# Computed Interface Notes: A Two-Helix Minibinder on a PadR-Family Regulator

## The surface being covered

The target is a DNA-binding PadR family transcriptional regulator from Actinomycetes, and the sequence used may be a single domain of it. The binder covers a surface with two kinds of ground. One is helical: Tyr30, Trp33 and Tyr52 offer aromatic rings, with Lys48, Ser49, Gln50, Ala53 and Gln56 around them. The other is a loop rich in positive charge, running from Gly72 through Arg73, Arg74, Arg75 and Arg76, with Gln68 nearby.

Target sequence: MKQSDSDGLIRPVSVVVLGLLETTGPQTSYELWRNVELSVSYFWQVAKSQLYAEPQRLERAGLVTADQEDSGRRRRTYAITGAGRDALIDWLGRPPEPAQYHDPAMLRLFFTDAAPRLATPLARQRVRELTETLQFLEQPGLGGDQPSHRRVLSWGRLTVRADLAFWRSVLDDLEDGA

The binder is a 64-residue minibinder that meets this surface with two helices. In the starting model, helix 1 runs from the arginine loop (Ile7, Ile8, Asn11) to the target's helices (Glu14, Gln17, Leu18, Tyr21). Helix 2 lays Trp43, Tyr47, Glu50 and Asp51 along the aromatic patch and reaches Arg75 with Gln54 and Leu57.

Starting binder sequence: SEIDETIIIINELEDLQLKLYAEQLAYQEQGDTRNAAIAAARWDLAYLREDAAQHRLAYLKAQQ

Computed backbone of the complex, before any changes:
């Protein structure tokens, strides 16, 4: 791969598409989005519209193929190419950039002394959200058969449990101080 | 057939989604945040219609 704009050719959303096609096989954009919800979304945010647009871009770059030509009425199913696999493996081999930690709830909590009455609704909302996330992550079979997916899932469960415990303690402190 | 018709609807909705995403990006480049937001909302509605059609397709295939 080359041409055009090599700096923008492989992006994180490109890796998500190529990785899912490599590990799960040919998929439509709808199936890619559903699989993102089940496998990637708890640690990496991807816009739904990007998962519809990115396979088209990768097809134009030769990194995936689309199977729809002969009928026009058949669903567009994407499959990774050899060049797509090479691009995926090349990206996986690069040292990762440092993680960027941005937590909007934590930022709000950090400055909540400016408006102390806002702290309790914030903590209640976070406890609800994290409880729902943990219930999702604890679904049976979520990690599937891939050892690397299960390793990342184990990290996700541990991280959400720690966050939930923290926000519960904040909420308890605030309600005790009322 | 109902299956073929449902697949046509799915394909049309996916084409619409791609068009609306391109419109959203064009409005964003122009700084037209209102029309970009309208295009994004229309994209969401087209996705919901596709989701319903995908469930319809699964139902029809199960009847075969």

Structures and changes in binding alike are predictions here; nothing has been measured. Each round tests one or two mutations on the parent sequence, meaning the best design so far. A mutation set predicted to be better becomes part of the parent; otherwise the parent stays as it was.

## The end of helix 1 and the Arg75 side of helix 2

Round 1 introduces L25E, late in helix 1. If L25E were made, binding of this binder to the target would probably be improved, and by a large margin. Leu25 has no steady contact with the target, and neither does Glu25. The one recorded gain is nearby, where the binder's Tyr21 now also packs against Gln50. A plausible reason is that a charged side chain suits a position off the interface better than an oily one. L25E joins the parent sequence.

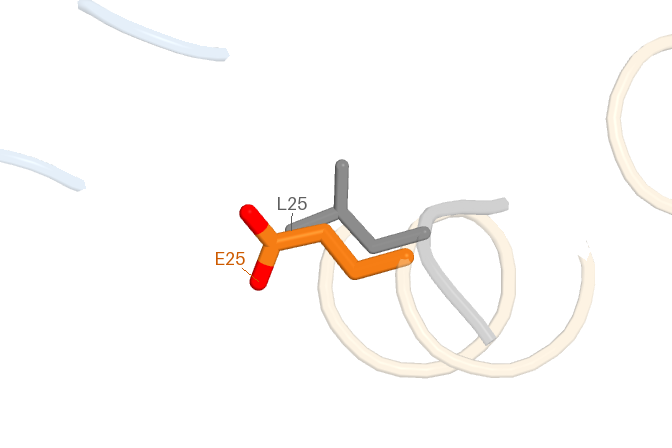
Close-up of L25E, with the old side chain in gray and the new one in orange; no target residue (blue elsewhere) is close enough to be drawn. Here and below, any dashes link polar atoms that lie close in one sampled model; the discussion ignores those that don't recur across predictions.

Round 2 introduces Q54E, in helix 2. In this binder, Q54E is predicted to reduce binding severely. In the parent, Gln54 packs against Tyr30 and hydrogen-bonds to Arg75. The model does not settle on a trustworthy arrangement for the variant, so no replacement contacts can be read. Charge alone would suggest that glutamate suits an arginine neighbor, so the contacts leave this result unexplained. The parent keeps Gln54.

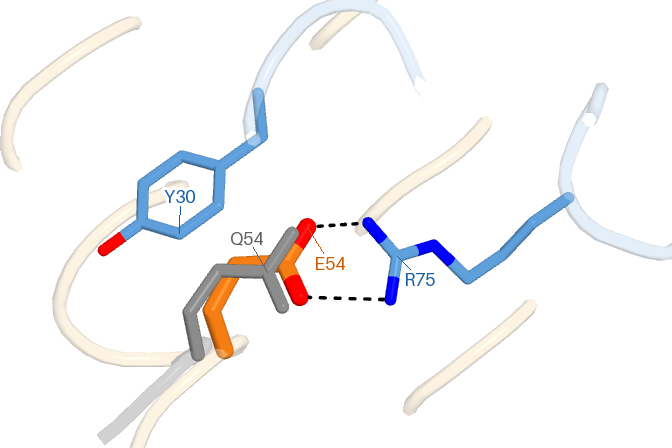
Close-up of Q54E, with target residues Tyr30 and Arg75.

Round 3 introduces Q28E, near the end of helix 1. If Q28E is engineered into this binder, the target is expected to find it an essentially unchanged partner. Neither Gln28 nor Glu28 makes a steady contact with the target. Both side chains are polar and similar in size, which probably explains why the added charge matters so little here. The mutation is not carried forward.

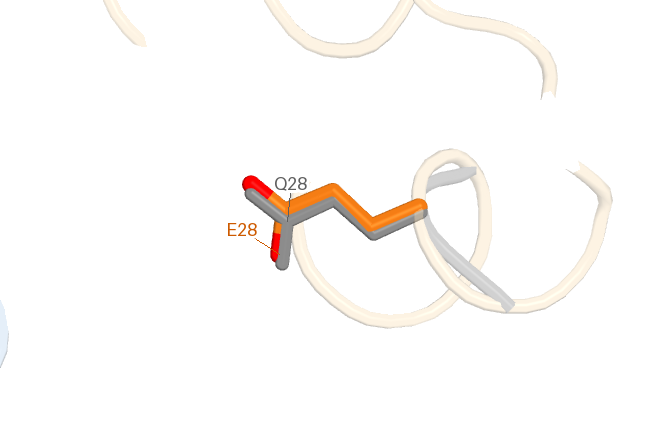
Close-up of Q28E; no target residue is close enough to be drawn.

Round 4 combines I8V, early in helix 1, with Q54E in helix 2. When introduced into this binder together, I8V and Q54E are predicted to impair binding to the target badly. In the parent, Ile8 only grazes Gly72, while Gln54 holds Tyr30 and Arg75. The double variant has no reliable predicted pose. Q54E alone is already predicted to be very damaging on this parent, so the round cannot show what I8V contributes. Neither mutation is kept.

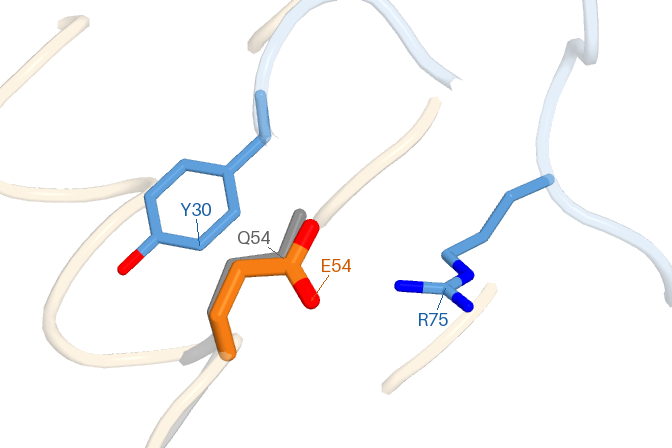
Close-up of Q54E from the I8V, Q54E variant, laid onto the parent's pose, with target residues Tyr30 and Arg75.

Round 5 introduces L57K, farther along helix 2. Variant L57K behaves in the modelling as a severely compromised binder. Leu57 makes only a light contact with Arg75, and the lysine variant gives no dependable pose from which to read a new one. The likely problem is charge: lysine brings a positive group toward a target loop that is already strongly positive. Leu57 stays in the parent.

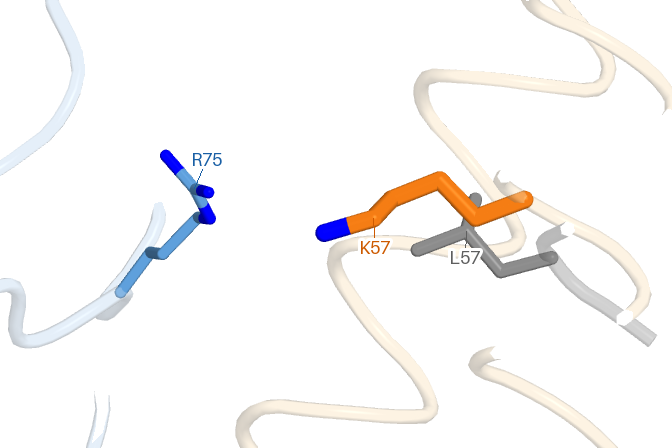
Close-up of L57K, with target residue Arg75.

## The Ser49 and Ala53 neighborhood

Round 6 introduces Y21R, in helix 1. If Y21R were made, binding of this binder to the target would probably be heavily compromised. Tyr21 packs against Ser49, Gln50 and Ala53, and no confident arrangement is predicted once arginine replaces it. The likely loss is the broad aromatic ring, exchanged for a flexible, charged chain that is less suited to packing against small residues such as Ser49 and Ala53. Tyr21 remains.

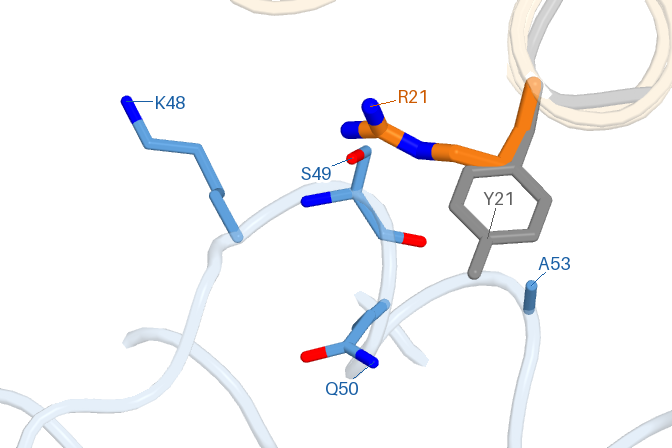
Close-up of Y21R, laid onto the parent's pose, with target residues Lys48, Ser49, Gln50 and Ala53.

Round 7 introduces W43H, near the start of helix 2. In this binder, W43H is predicted to reduce binding by a large amount. Trp43 packs against Lys48, Ser49 and Tyr52, and the histidine variant yields no pose firm enough to interpret. Histidine is also aromatic, but it is smaller and more polar than tryptophan, so it probably cannot supply the same oily surface. The parent keeps Trp43.

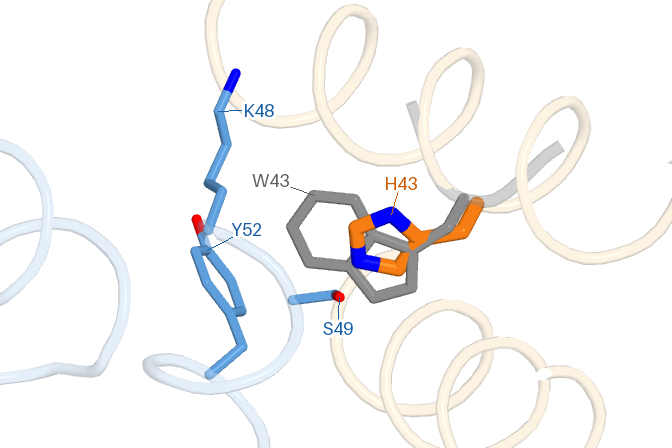
Close-up of W43H, laid onto the parent's pose, with target residues Lys48, Ser49 and Tyr52.

## The arginine loop

Round 8 combines I7L, in helix 1, with E50Q, in helix 2. If I7L and E50Q are engineered into this binder together, the target is expected to find it a much looser partner. Ile7 packs against Arg73 and Arg74, while Glu50 packs against Tyr30 and Tyr52 and hydrogen-bonds to Tyr52. The variant's contacts cannot be read with confidence. I7L changes only the shape of an oily side chain, whereas E50Q removes a negative charge, but the round does not separate their effects. Both original residues stay.

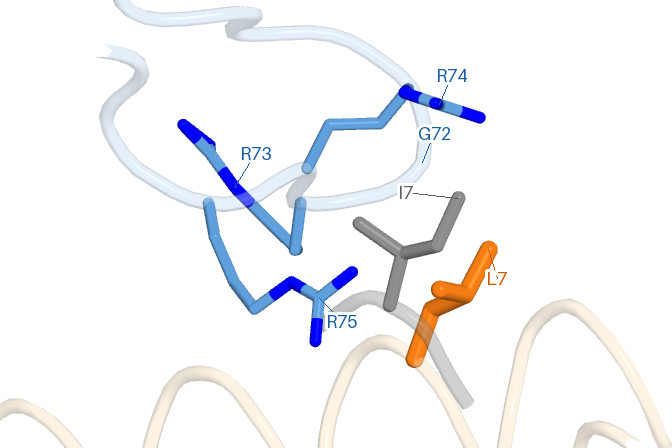
Close-up of I7L from the I7L, E50Q variant, with target residues Gly72, Arg73, Arg74 and Arg75.

Round 9 introduces N11L, in helix 1. When introduced into this binder, N11L is predicted to impair binding to the target strongly. The side chain of Asn11 hydrogen-bonds to the loop's backbone at Gly72 and Arg74. No secure pose emerges for the leucine variant. Leucine is close to asparagine in size but cannot form a side-chain hydrogen bond, so the loss of that polar link is the likely reason. Asn11 is retained.

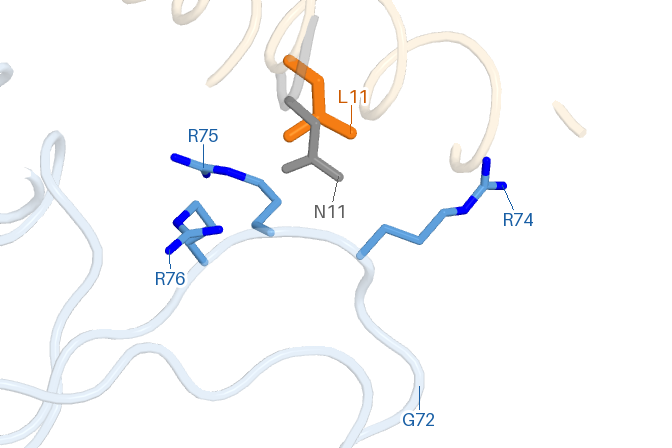
Close-up of N11L, with target residues Gly72, Arg74, Arg75 and Arg76.

## The patch around Tyr30 and Tyr52

Round 10 introduces Q17M, in the middle of helix 1. Variant Q17M behaves in the modelling as an improved binder. Gln17 packs against Tyr52, and Met17 does the same, so the list of contacts does not change. The gain probably reflects the character of the side chain: methionine is oilier than glutamine and should be more at ease against an aromatic ring. Q17M joins L25E in the parent sequence.

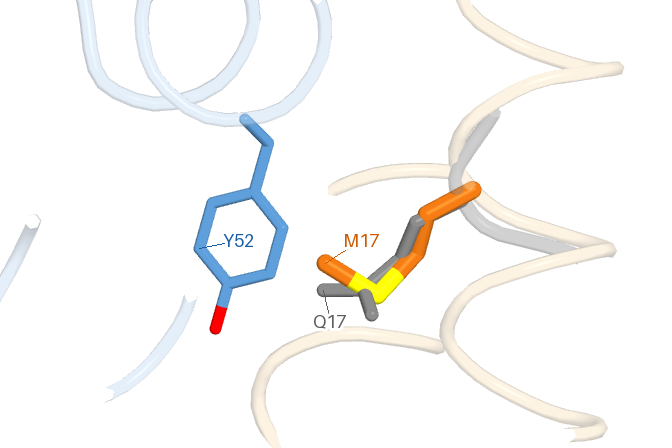
Close-up of Q17M, with target residue Tyr52.

Round 11 introduces Y47I, in helix 2. If Y47I were made, binding of this binder to the target would probably be compromised. Tyr47 packs against Tyr30, Trp33, Lys48 and Tyr52. Ile47 keeps the last three of these but loses Tyr30. Isoleucine is oily but has no ring, so it probably covers this largely aromatic patch less fully. The parent keeps Tyr47.

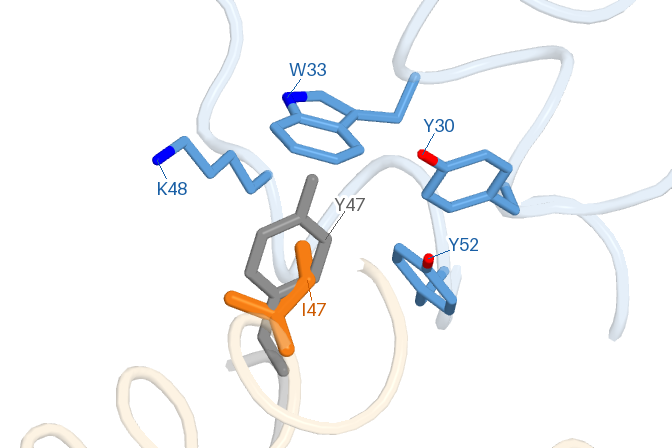
Close-up of Y47I, with target residues Tyr30, Trp33, Lys48 and Tyr52.

Round 12 introduces Q54A, in helix 2. In this binder, Q54A is not predicted to alter binding appreciably. In the current parent, Gln54 packs against Tyr30 without a recorded hydrogen bond to Arg75, and Ala54 still touches Tyr30. Elsewhere, Asn11 gains a hydrogen bond to Gln68, Glu14 and Glu50 gain salt bridges with Arg75, and the binder's Lys61 no longer sits close to that arginine. These changes look favorable, yet they bring no clear predicted benefit, and the contacts do not say why. Gln54 stays.

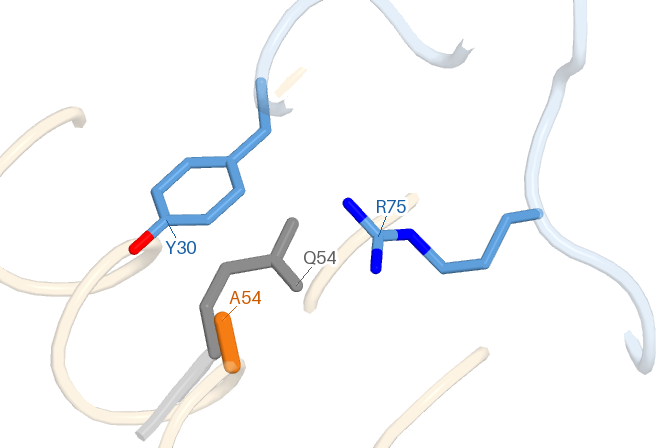
Close-up of Q54A, with target residues Tyr30 and Arg75.

Round 13 combines Y47F and Q54E, both in helix 2. If Y47F and Q54E are engineered into this binder together, the target is expected to find it a tighter partner. Phe47 keeps all four of Tyr47's packing contacts. Glu54 still packs against Tyr30 and adds a salt bridge with Arg75, which Glu14 and Glu50 now also reach. Lys61 moves out of Arg75's vicinity, while Asp15 loses a salt bridge with Arg76. Opposite charges around Arg75 probably help, but the pair is not separated. Q54E is predicted to be harmful in the earlier parent, which has Gln17 and Tyr47, so its value appears to depend on context. Both mutations enter the parent sequence.

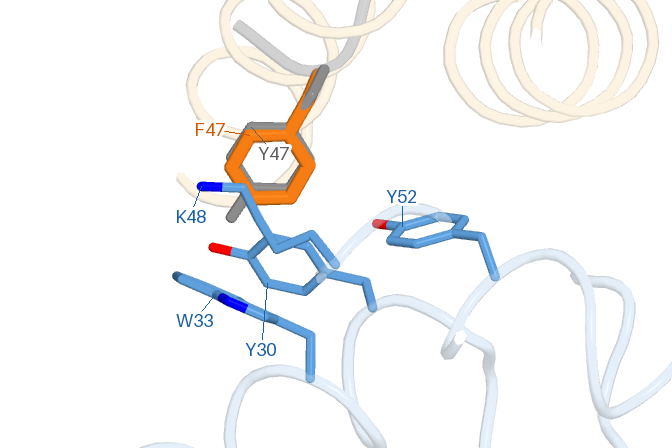
Close-up of Y47F from the Y47F, Q54E variant, with target residues Tyr30, Trp33, Lys48 and Tyr52.

## Between the tyrosines and Arg75

Round 14 introduces E50M, in helix 2. When introduced into this binder, E50M is predicted to impair binding to the target severely. Glu50 packs against Tyr30 and Tyr52, hydrogen-bonds to Tyr52 and forms a salt bridge with Arg75; Met50 keeps only the packing against Tyr30. Nearby contacts shift too: Ile7 loses Arg74 and Arg75, Ile10 moves from Arg75 to Arg73, and Glu54 gains a salt bridge with Arg73. Methionine's lack of charge is the likeliest reason. Glu50 stays.

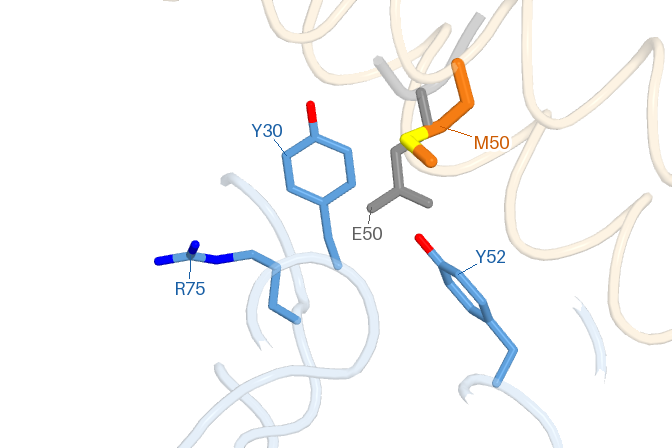
Close-up of E50M, with target residues Tyr30, Tyr52 and Arg75.

Round 15 introduces I10V, in helix 1. Variant I10V behaves in the modelling as a binder equivalent to the parent sequence. Ile10 packs against Arg75, and so does Val10. The two side chains are both branched and oily, and valine is only slightly smaller, which probably accounts for the lack of a clear change. Ile10 remains.

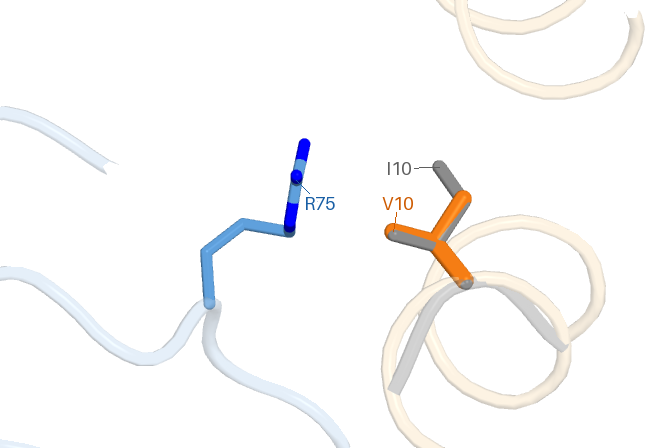
Close-up of I10V, with target residue Arg75.

Round 16 combines M17W, in helix 1, with E54F, in helix 2. If M17W and E54F were made together, binding of this binder to the target would probably be greatly compromised. Met17 packs against Tyr52, while Glu54 packs against Tyr30 and forms a salt bridge with Arg75. The variant has no pose that can be trusted. Both replacements are bulky, and E54F also removes a negative charge beside Arg75; either could be at fault. The parent is unchanged.

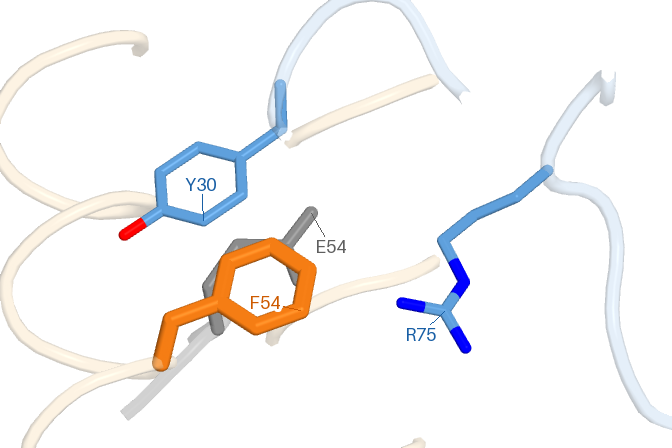
Close-up of E54F from the M17W, E54F variant, with target residues Tyr30 and Arg75.

## The complete interface

The best design overall is the parent left by round 13. It carries L25E, Q17M, Y47F and Q54E, and its predicted binding is far better than that of the starting design.

Best binder sequence: SEIDETIIIINELEDLMLKLYAEQEAYQEQGDTRNAAIAAARWDLAFLREDAAEHRLAYLKAQQ

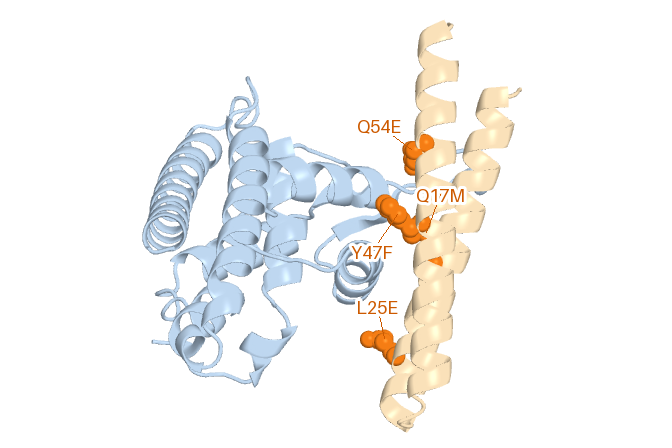
The whole final complex, with the target in pale blue, the binder in pale orange and the side chains that differ from the start as orange spheres.

## What this target wants from a binder

Against the aromatic patch, the predictions favor broad, oily side chains. Position 47 needs an aromatic ring: isoleucine there is predicted to be worse, while phenylalanine keeps every packing contact, although its benefit is seen only alongside Q54E. Trp43 and Tyr21 also appear to need their large rings, since histidine and arginine respectively are predicted to be very costly. At position 17, methionine is favored over glutamine against Tyr52; tryptophan is tested only together with E54F, so its own effect is unknown.

Against the arginine loop, the predictions favor negative charge and well-placed polarity. Glu50 serves both Tyr52 and Arg75, and methionine is a poor substitute; glutamine is tested only beside I7L. Asn11 should keep a side chain able to hydrogen-bond to the loop's backbone. Position 54 depends on its surroundings: glutamate is harmful in the earlier parent but part of a favorable pair later, while alanine is neutral in between. Position 10 accepts isoleucine or valine. Lysine at position 57 is best avoided, probably because it adds positive charge near Arg75.

Away from the contacts, glutamate is strongly favored over leucine at position 25 and makes little difference at position 28. The broad lesson is to match oily rings to the tyrosines and tryptophan, place negative charge near Arg75, and keep added positive charge away from the loop.